Q: The target is a phage major capsid protein from a Verrucomicrobiota bacterium, possibly just one domain of it. The binder is a 73-residue minibinder. Here are the two sequences to work from.
Target: MANIDFTGIERQMEDLAKTLFKDFVDQAREDGLQFLKDSKQTFLERTGQFERHEISETNYKNGLLNLAALAKMERLKREGLAQVSVDKFTNGVINILIDAGLKAIA
Starting binder: SEDEELLKNGKQLLKYAREYLKRAKKLDKDSEEGRDAREYARKYLENAYANFREIGNKEGMREVERALREVDA

Computed backbone of the complex, before any changes:
Amino acid sequence: MANIDFTGIERQMEDLAKTLFKDFVDQAREDGLQFLKDSKQTFLERTGQFERHEISETNYKNGLLNLAALAKMERLKREGLAQVSVDKFTNGVINILIDAGLKAIA
Amino acid sequence: SEDEELLKNGKQLLKYAREYLKRAKKLDKDSEEGRDAREYARKYLENAYANFREIGNKEGMREVERALREVDA
Repeated sequence: MANIDFTGIERQMEDLAKTLFKDFVDQAREDGLQFLKDSKQTFLERTGQFERHEISETNYKNGLLNLAALAKMERLKREGLAQVSVDKFTNGVINILIDAGLKAIA
Repeated sequence: SEDEELLKNGKQLLKYAREYLKRAKKLDKDSEEGRDAREYARKYLENAYANFREIGNKEGMREVERALREVDA
């Protein structure tokens, strides 16, 4: 099993929240942590499949992009932020996951 | 099967792209939000295309090409 740096993932997610949201960083952090929690099982399963060469890199990356379906982001949505702004955060966190998975296997 | 997953994920990415295009049409084209919506639509379309190409799904590829023309309109 690849050694995934979850502490690094969470730190990068918090940094992204600070970059994207000046007044809503706490809400973004909590939504991001919930999203990471909801995504963890699928992320680990797909990373294992890719490590074992059971799926292609294209399948791995684009399968992980569909983790967006698990994103609730309820705290950010309650603040009335535009959906595109919330999606910037969601997609940024997914990219953090993809990069972490690829680095762990490399 | 992996082909079934690629097809399913490709269709979902295409669905996300169409949702972003719908939002973009309601936004000022020159606004940051309008540009962002079109940018995400294009990214999802390019990724969906890669999935469809990997499995040889020409119908999916044509749908992506059609949607890309809408992004640029």
How does the starting design sit on the target?

A: Two binder helices lie against a mostly helical face of the target. The structures and the binding outcomes discussed here are all computed by a model; none of them is measured in a lab. In the modelled complex, the binder's first helix begins near a target loop, where binder E2 touches I55 and hydrogen-bonds to S56. Further along, binder L13 rests on target N62 and L65, and binder Y20 and R23 reach D87. The second helix runs alongside: binder D36 pairs with target K88, Y40 and Y44 sit near N91, and N47 and N51 meet N62. So the target offers a few greasy spots (I55, L65, V84), many asparagines, and a charged pair, D87 and K88.

Q: Take the second helix first. Y40 lies against target K88 and N91. Is it correct to say that Y40L outperforms the starting design in binding the target?

A: Yes, it is predicted to bind better, and Y40L becomes the template. Y40 packs against K88 and N91; L40 packs against D87 and N91 instead. Nearby contacts are traded: binder E32 loses its salt bridge with K88, while binder K43 gains a hydrogen bond to N95. A compact, greasy side chain may simply suit this spot better than a large aromatic one, though the mixed contacts leave that tentative.

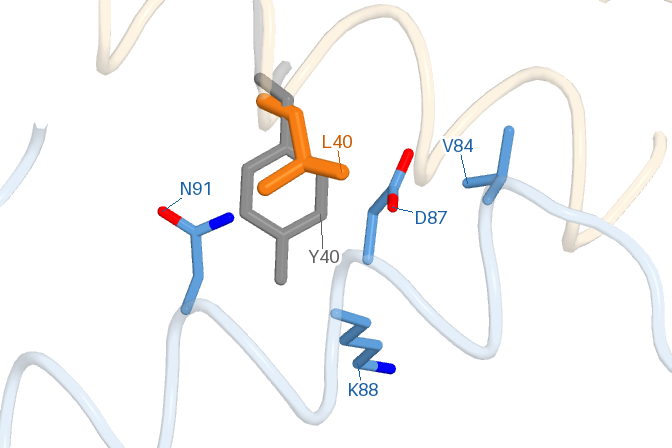
Close-up of Y40L, with the old side chain in gray, the new one in orange and target residues V84, D87, K88 and N91 in blue. Each close-up shows one of several predicted models, with close polar atoms joined by dashes; the description keeps to bonds found in a majority of the models.

Q: One turn earlier on the same helix, A37 makes a small contact with target V84. Is A37R expected to increase the binder's affinity?

A: No; a large decrease is predicted, so the template stays as it is. The alanine packs lightly on V84, whereas the model can't place the arginine with any confidence, and no dependable contact replaces the lost one. A likely reason is that a long, charged side chain is a poor partner for greasy V84, even with the acidic D87 in the neighborhood.

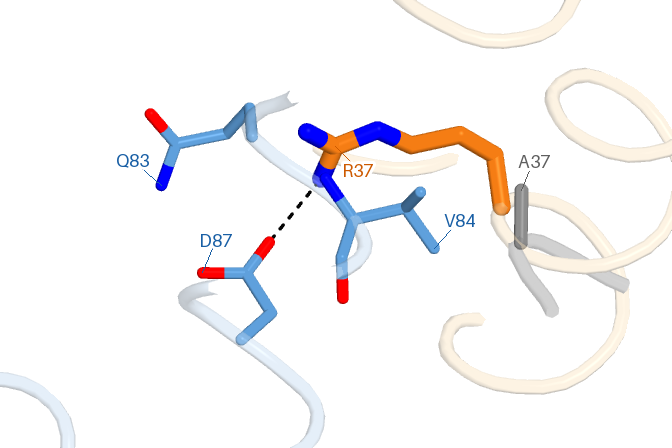
Close-up of A37R, with target residues Q83, V84 and D87.

Q: Same position, different chemistry: how would A37L change the binder's engagement with the target?

A: It is predicted to strengthen engagement by a large margin, and A37L joins Y40L in the template. L37 still packs on V84, as the alanine does, but with more greasy surface to offer, which probably explains much of the gain. Not everything moves the same way: binder Q12 and Y16 lose their packing on N66, while the side chain of binder N9 picks up a hydrogen bond to the backbone of N62.

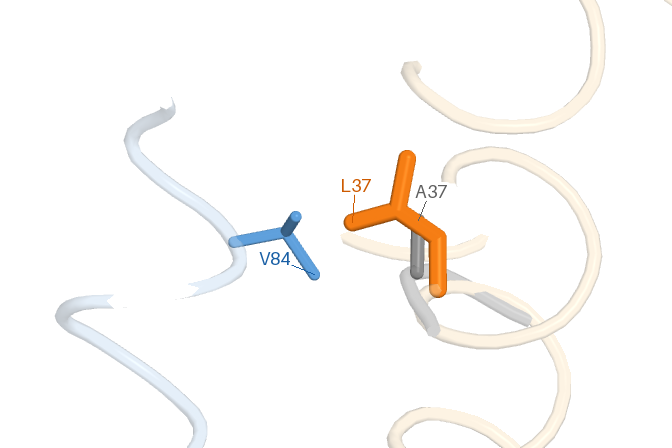
Close-up of A37L, with target residue V84.

Q: Now the first helix. E5 forms a salt bridge with target R46 and a hydrogen bond to N59. Would the E5Q variant be preferred over the template for engaging the target?

A: No, the template is predicted to bind better, and E5Q is not kept. Q5 holds on to the hydrogen bond with N59 but loses the salt bridge to R46, as expected of a side chain with no charge. That loss is a reasonable explanation for the weaker prediction, although small shifts elsewhere, such as binder Y44 leaving L65, may add to it.

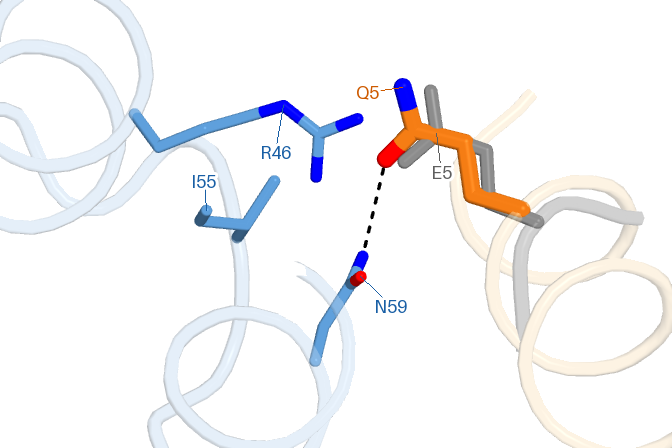
Close-up of E5Q, with target residues R46, I55 and N59.

Q: The next round makes two edits at once. L6E changes a first-helix leucine that packs on target N59, and N47D changes a second-helix asparagine that sits on N62 and L65. True or false: relative to the template, the pair would favor binding.

A: False; the pair is predicted to disfavor binding strongly, and neither edit is carried forward. Neither new side chain is placed with confidence. The packing of L6 on N59 goes, and so do N47's packing on N62 and L65 and the hydrogen bond its backbone makes to N62. Two added negative charges may sit badly here, but this round can't say which edit does more of the damage.

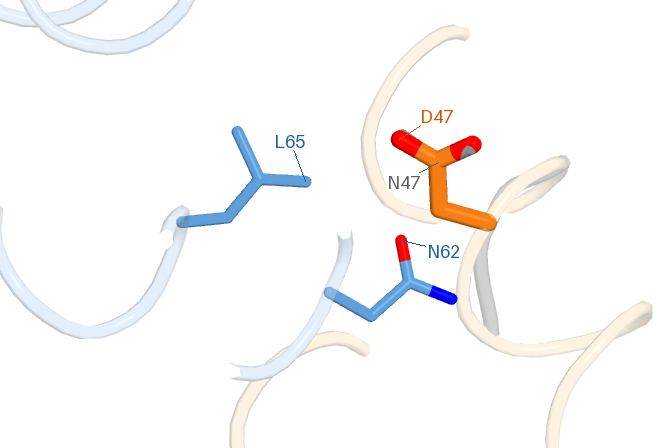
Close-up of N47D, with target residues N62 and L65.

Q: Another pair: Q12A on the first helix, where Q12 only grazes target N66, and L37E on the second, where the leucine packs on V84. Does this combination reduce the binder's affinity for the target?

A: Yes, it is predicted to reduce it by a large margin, so L37 and Q12 both remain. A12 touches N66 as lightly as Q12 does. E37 still reaches V84, but it brings a negative charge close to the target's own negative D87, and that repulsion is a plausible part of the cost. Binder E2 and E54 also each lose a hydrogen bond, to N59 and S56 respectively. With the edits made together, the blame can't be divided firmly.

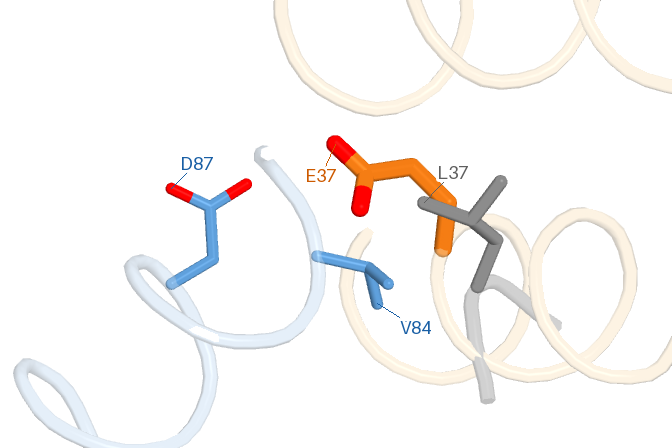
Close-up of L37E, with target residues V84 and D87.

Q: Back to the start of the first helix. E2 packs on target I55 and hydrogen-bonds to S56 and N59. Is it correct to say that E2H outperforms the template?

A: No, it is predicted to underperform by a wide margin, and E2 stays. The glutamate's side chain bonds to both the backbone and the side chain of S56, and to N59 as well. H2 keeps only packing against N59. Histidine differs in shape and lacks the glutamate's full negative charge, so it probably can't stand in for this cluster of hydrogen bonds.

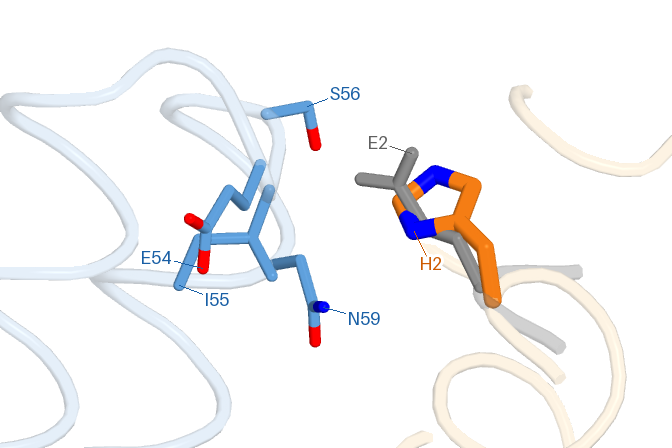
Close-up of E2H, with target residues E54, I55, S56 and N59.

Q: L13 lies mid-interface on the first helix, against target N62 and L65. Is L13A expected to increase affinity?

A: No; a large decrease is predicted, and L13 is retained. The leucine packs on both N62 and L65, while A13 makes no steady contact with the target at all. The likely reason is size: alanine is too short to fill the space. Binder Q12 gains some packing on N66, but that evidently doesn't make up for it in the prediction.

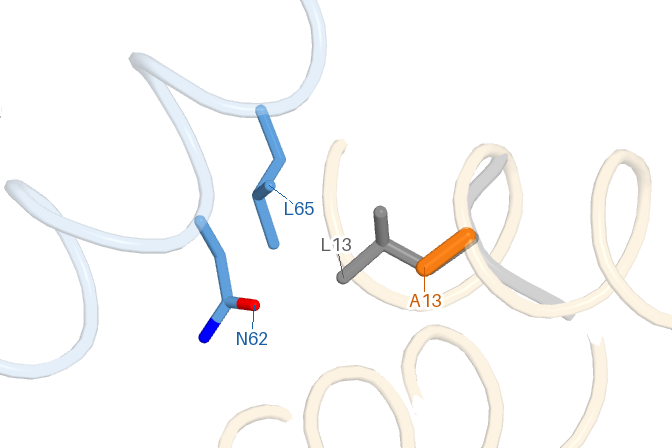
Close-up of L13A, with target residues N62 and L65.

Q: One turn further on, Y16 grazes target N66 and A69. How would Y16T change the binder's engagement?

A: It is predicted to strengthen engagement greatly, and Y16T enters the template beside Y40L and A37L. T16 itself makes no steady contact, so the gain isn't a new bond at this position. Instead, its neighbors now meet N66: binder Q12 and L13 pack on it, and the backbone of N9 hydrogen-bonds to it. Removing a bulky aromatic that was contributing little may be what lets them settle there.

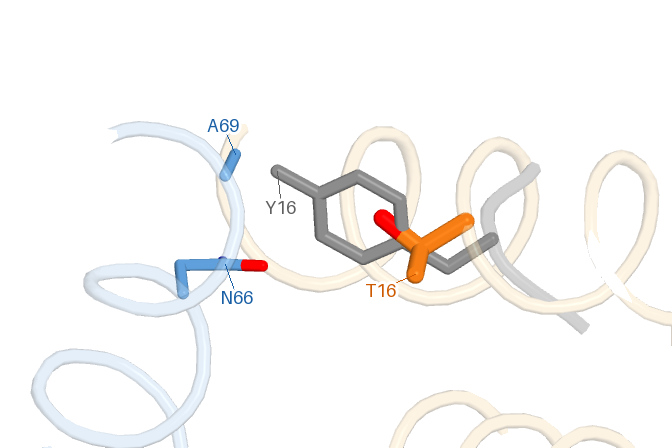
Close-up of Y16T, with target residues N66 and A69.

Q: On the second helix, E33 packs on target V84. Would E33K be preferred over the template?

A: No, the template is predicted to bind better, and E33 stays. The listed contacts don't explain why, since K33 packs on V84 just as E33 does. The obvious difference is the reversed charge, which may suit this edge of the target less well.

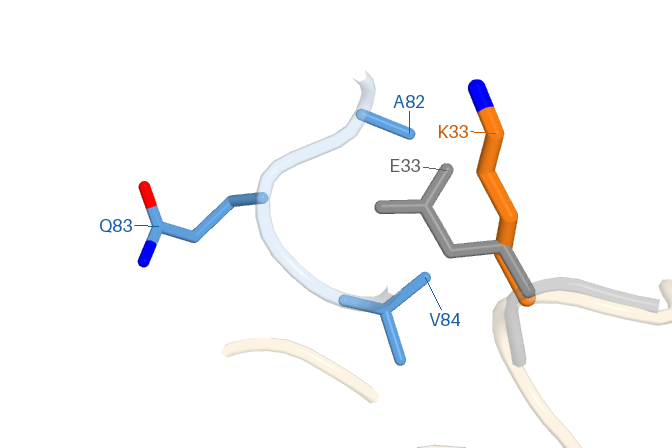
Close-up of E33K, with target residues A82, Q83 and V84.

Q: A50 sits further down the second helix, lightly touching target T58 and N62. True or false: A50Y would favor binding.

A: False; it is predicted to disfavor binding by a large margin, and the alanine remains. For all its added size, Y50 makes only a faint contact with T58 and none with N62. Binder N9 also swaps a hydrogen bond to N66 for one to N59. Perhaps there is little room for a large ring here, but the contacts alone don't settle it.

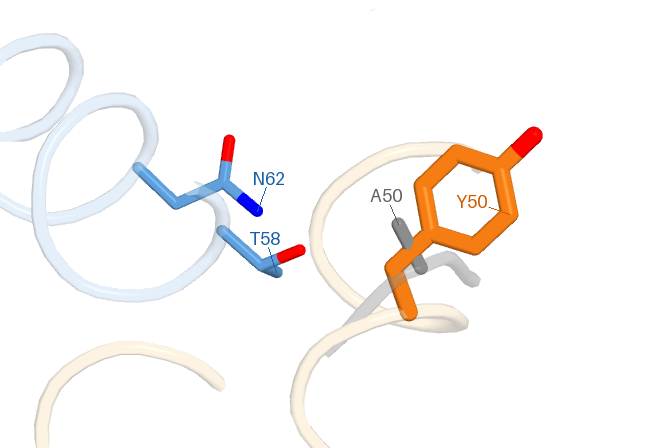
Close-up of A50Y, with target residues T58 and N62.

Q: Position 33 again, this time keeping the charge. Does E33D reduce the binder's affinity for the target?

A: No, the prediction leaves it about the same, and with nothing gained the template keeps E33. Aspartate is slightly shorter but equally negative, and it still packs on V84. That similarity probably accounts for the flat result.

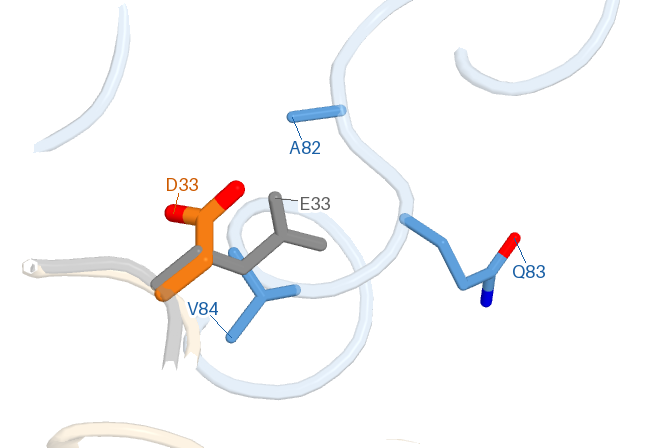
Close-up of E33D, with target residues A82, Q83 and V84.

Q: Next, two edits together: E2Q at the loop-facing end of the first helix, and E33L against V84. Is it correct to say that this variant outperforms the template?

A: No, it is predicted to do far worse, and both glutamates stay. Q2 keeps only a faint touch on N59, losing I55 and the hydrogen bonds to S56. L33 still packs on V84. The visible losses therefore gather around position 2, where the missing negative charge may matter, but the round doesn't separate the two edits.

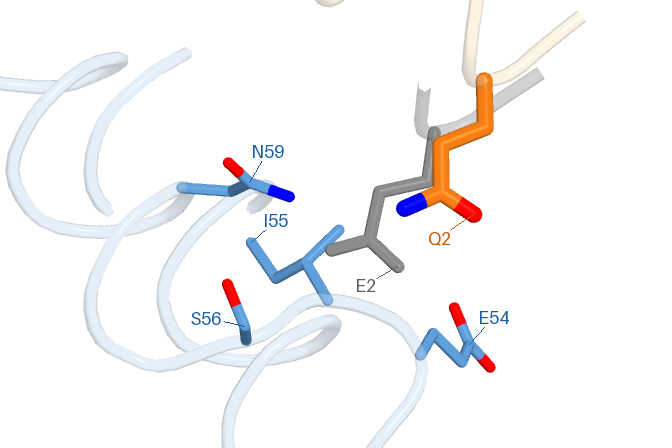
Close-up of E2Q, with target residues E54, I55, S56 and N59.

Q: E5Q returns, now paired with K8M; K8 is a first-helix lysine with no steady contact with the target. Is the pair expected to increase affinity?

A: Yes, an increase is predicted, and both edits join the template. The contacts don't explain it. Q5 again keeps N59 and gives up the salt bridge with R46, and M8 touches the target no more than K8 does. E5Q alone is predicted to weaken binding, but on an earlier template that still has Y16. The benefit could come from K8M, from the pairing or from the changed background.

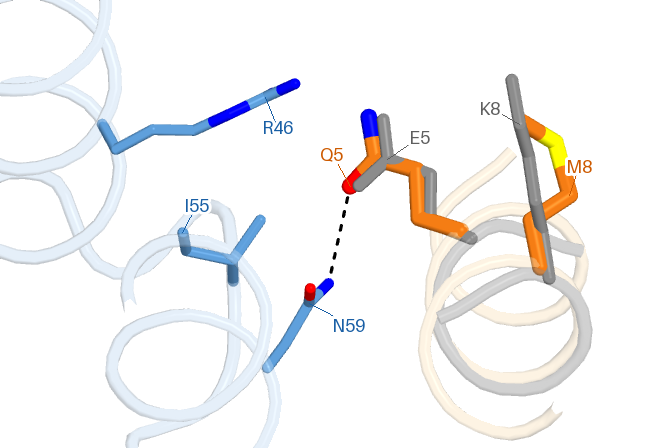
Close-up of E5Q and K8M, with target residues R46, I55 and N59.

Q: Y20, late in the first helix, packs on target D87 and hydrogen-bonds to N91. How would Y20F change engagement?

A: It is predicted to weaken engagement, so the tyrosine stays. F20 still packs on D87, but the hydrogen bond to N91 is gone. Phenylalanine is tyrosine without the hydroxyl, so that lost bond is the likeliest reason.

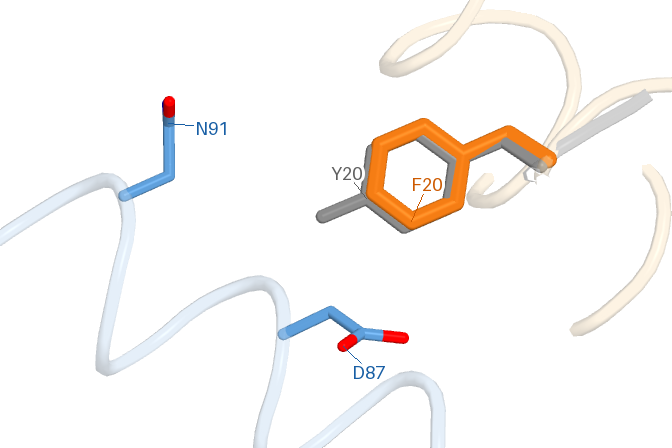
Close-up of Y20F, with target residues D87 and N91.

Q: L13 now packs on target N62, L65 and N66. Would L13F be preferred over the template?

A: No, the template is predicted to bind far better, and L13 remains. F13 still packs on N62 and L65 but loses N66. Around it, binder Q12 also leaves N66, the N9 backbone bond to N66 breaks, and E2 no longer packs on I55. A bulky, rigid ring probably fits this close-packed spot less well than leucine.

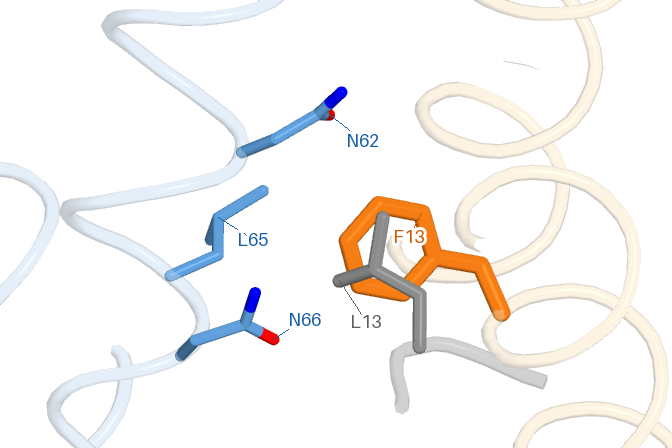
Close-up of L13F, with target residues N62, L65 and N66.

Q: Last, N47 on the second helix, whose backbone hydrogen-bonds to target N62 while the residue packs on N62 and L65. True or false: N47L would favor binding.

A: False; it is predicted to disfavor binding strongly, and N47 is kept. L47 packs on K61 instead, giving up N62, L65 and the backbone hydrogen bond. Binder Q5 loses its bond to N59 too. A greasy side chain seems a poor match for this asparagine-lined patch.

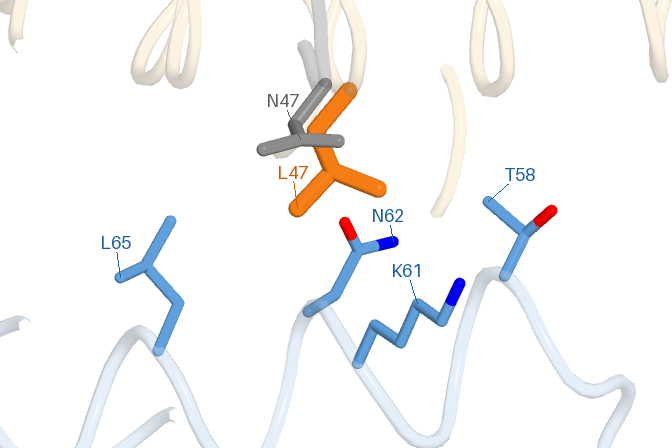
Close-up of N47L, with target residues T58, K61, N62 and L65.

Q: Which design stands as the overall best, then?

A: The one carrying Y40L, A37L, Y16T, E5Q and K8M. It is predicted to bind far better than the starting design, and its interface is modelled with confidence.
Final binder: SEDEQLLMNGKQLLKTAREYLKRAKKLDKDSEEGRDLRELARKYLENAYANFREIGNKEGMREVERALREVDA

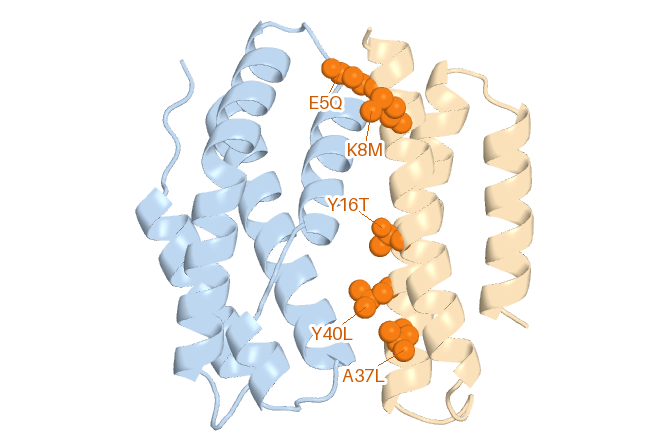
The whole final complex, with the target in pale blue, the binder in pale orange and the side chains that differ from the start as orange spheres.

Q: What does this target want from a binder?

A: The predictions favor a greasy core with polar contacts around it. On the first helix, position 13 wants leucine specifically: alanine is too small for N62 and L65, and phenylalanine disturbs the neighbors. Position 2 wants glutamate, whose hydrogen bonds to S56 neither histidine nor, in a paired round, glutamine retains. Position 20 wants tyrosine, for both its ring and its hydroxyl. At position 16, threonine is favored over a bulky tyrosine that does little.

On the second helix, position 37 wants a greasy side chain against V84. Arginine fares badly there, and so does glutamate, though only in a paired round. Leucine is also favored at position 40. Position 47 wants asparagine, with leucine costly and aspartate doubtful because it is tested only alongside L6E. Position 33 accepts either acid but not lysine, and position 50 is better left small.

Some points stay open. E5Q is unfavorable alone yet part of a favorable pair, so position 5 gives no simple rule, and K8M is never tested by itself. Leucine at position 6 looks useful, but its only test is also a paired one. The predictions advise against putting charge over V84, bulk where contact is slight, or any substitute that breaks the hydrogen bonds to S56, N62 and N91.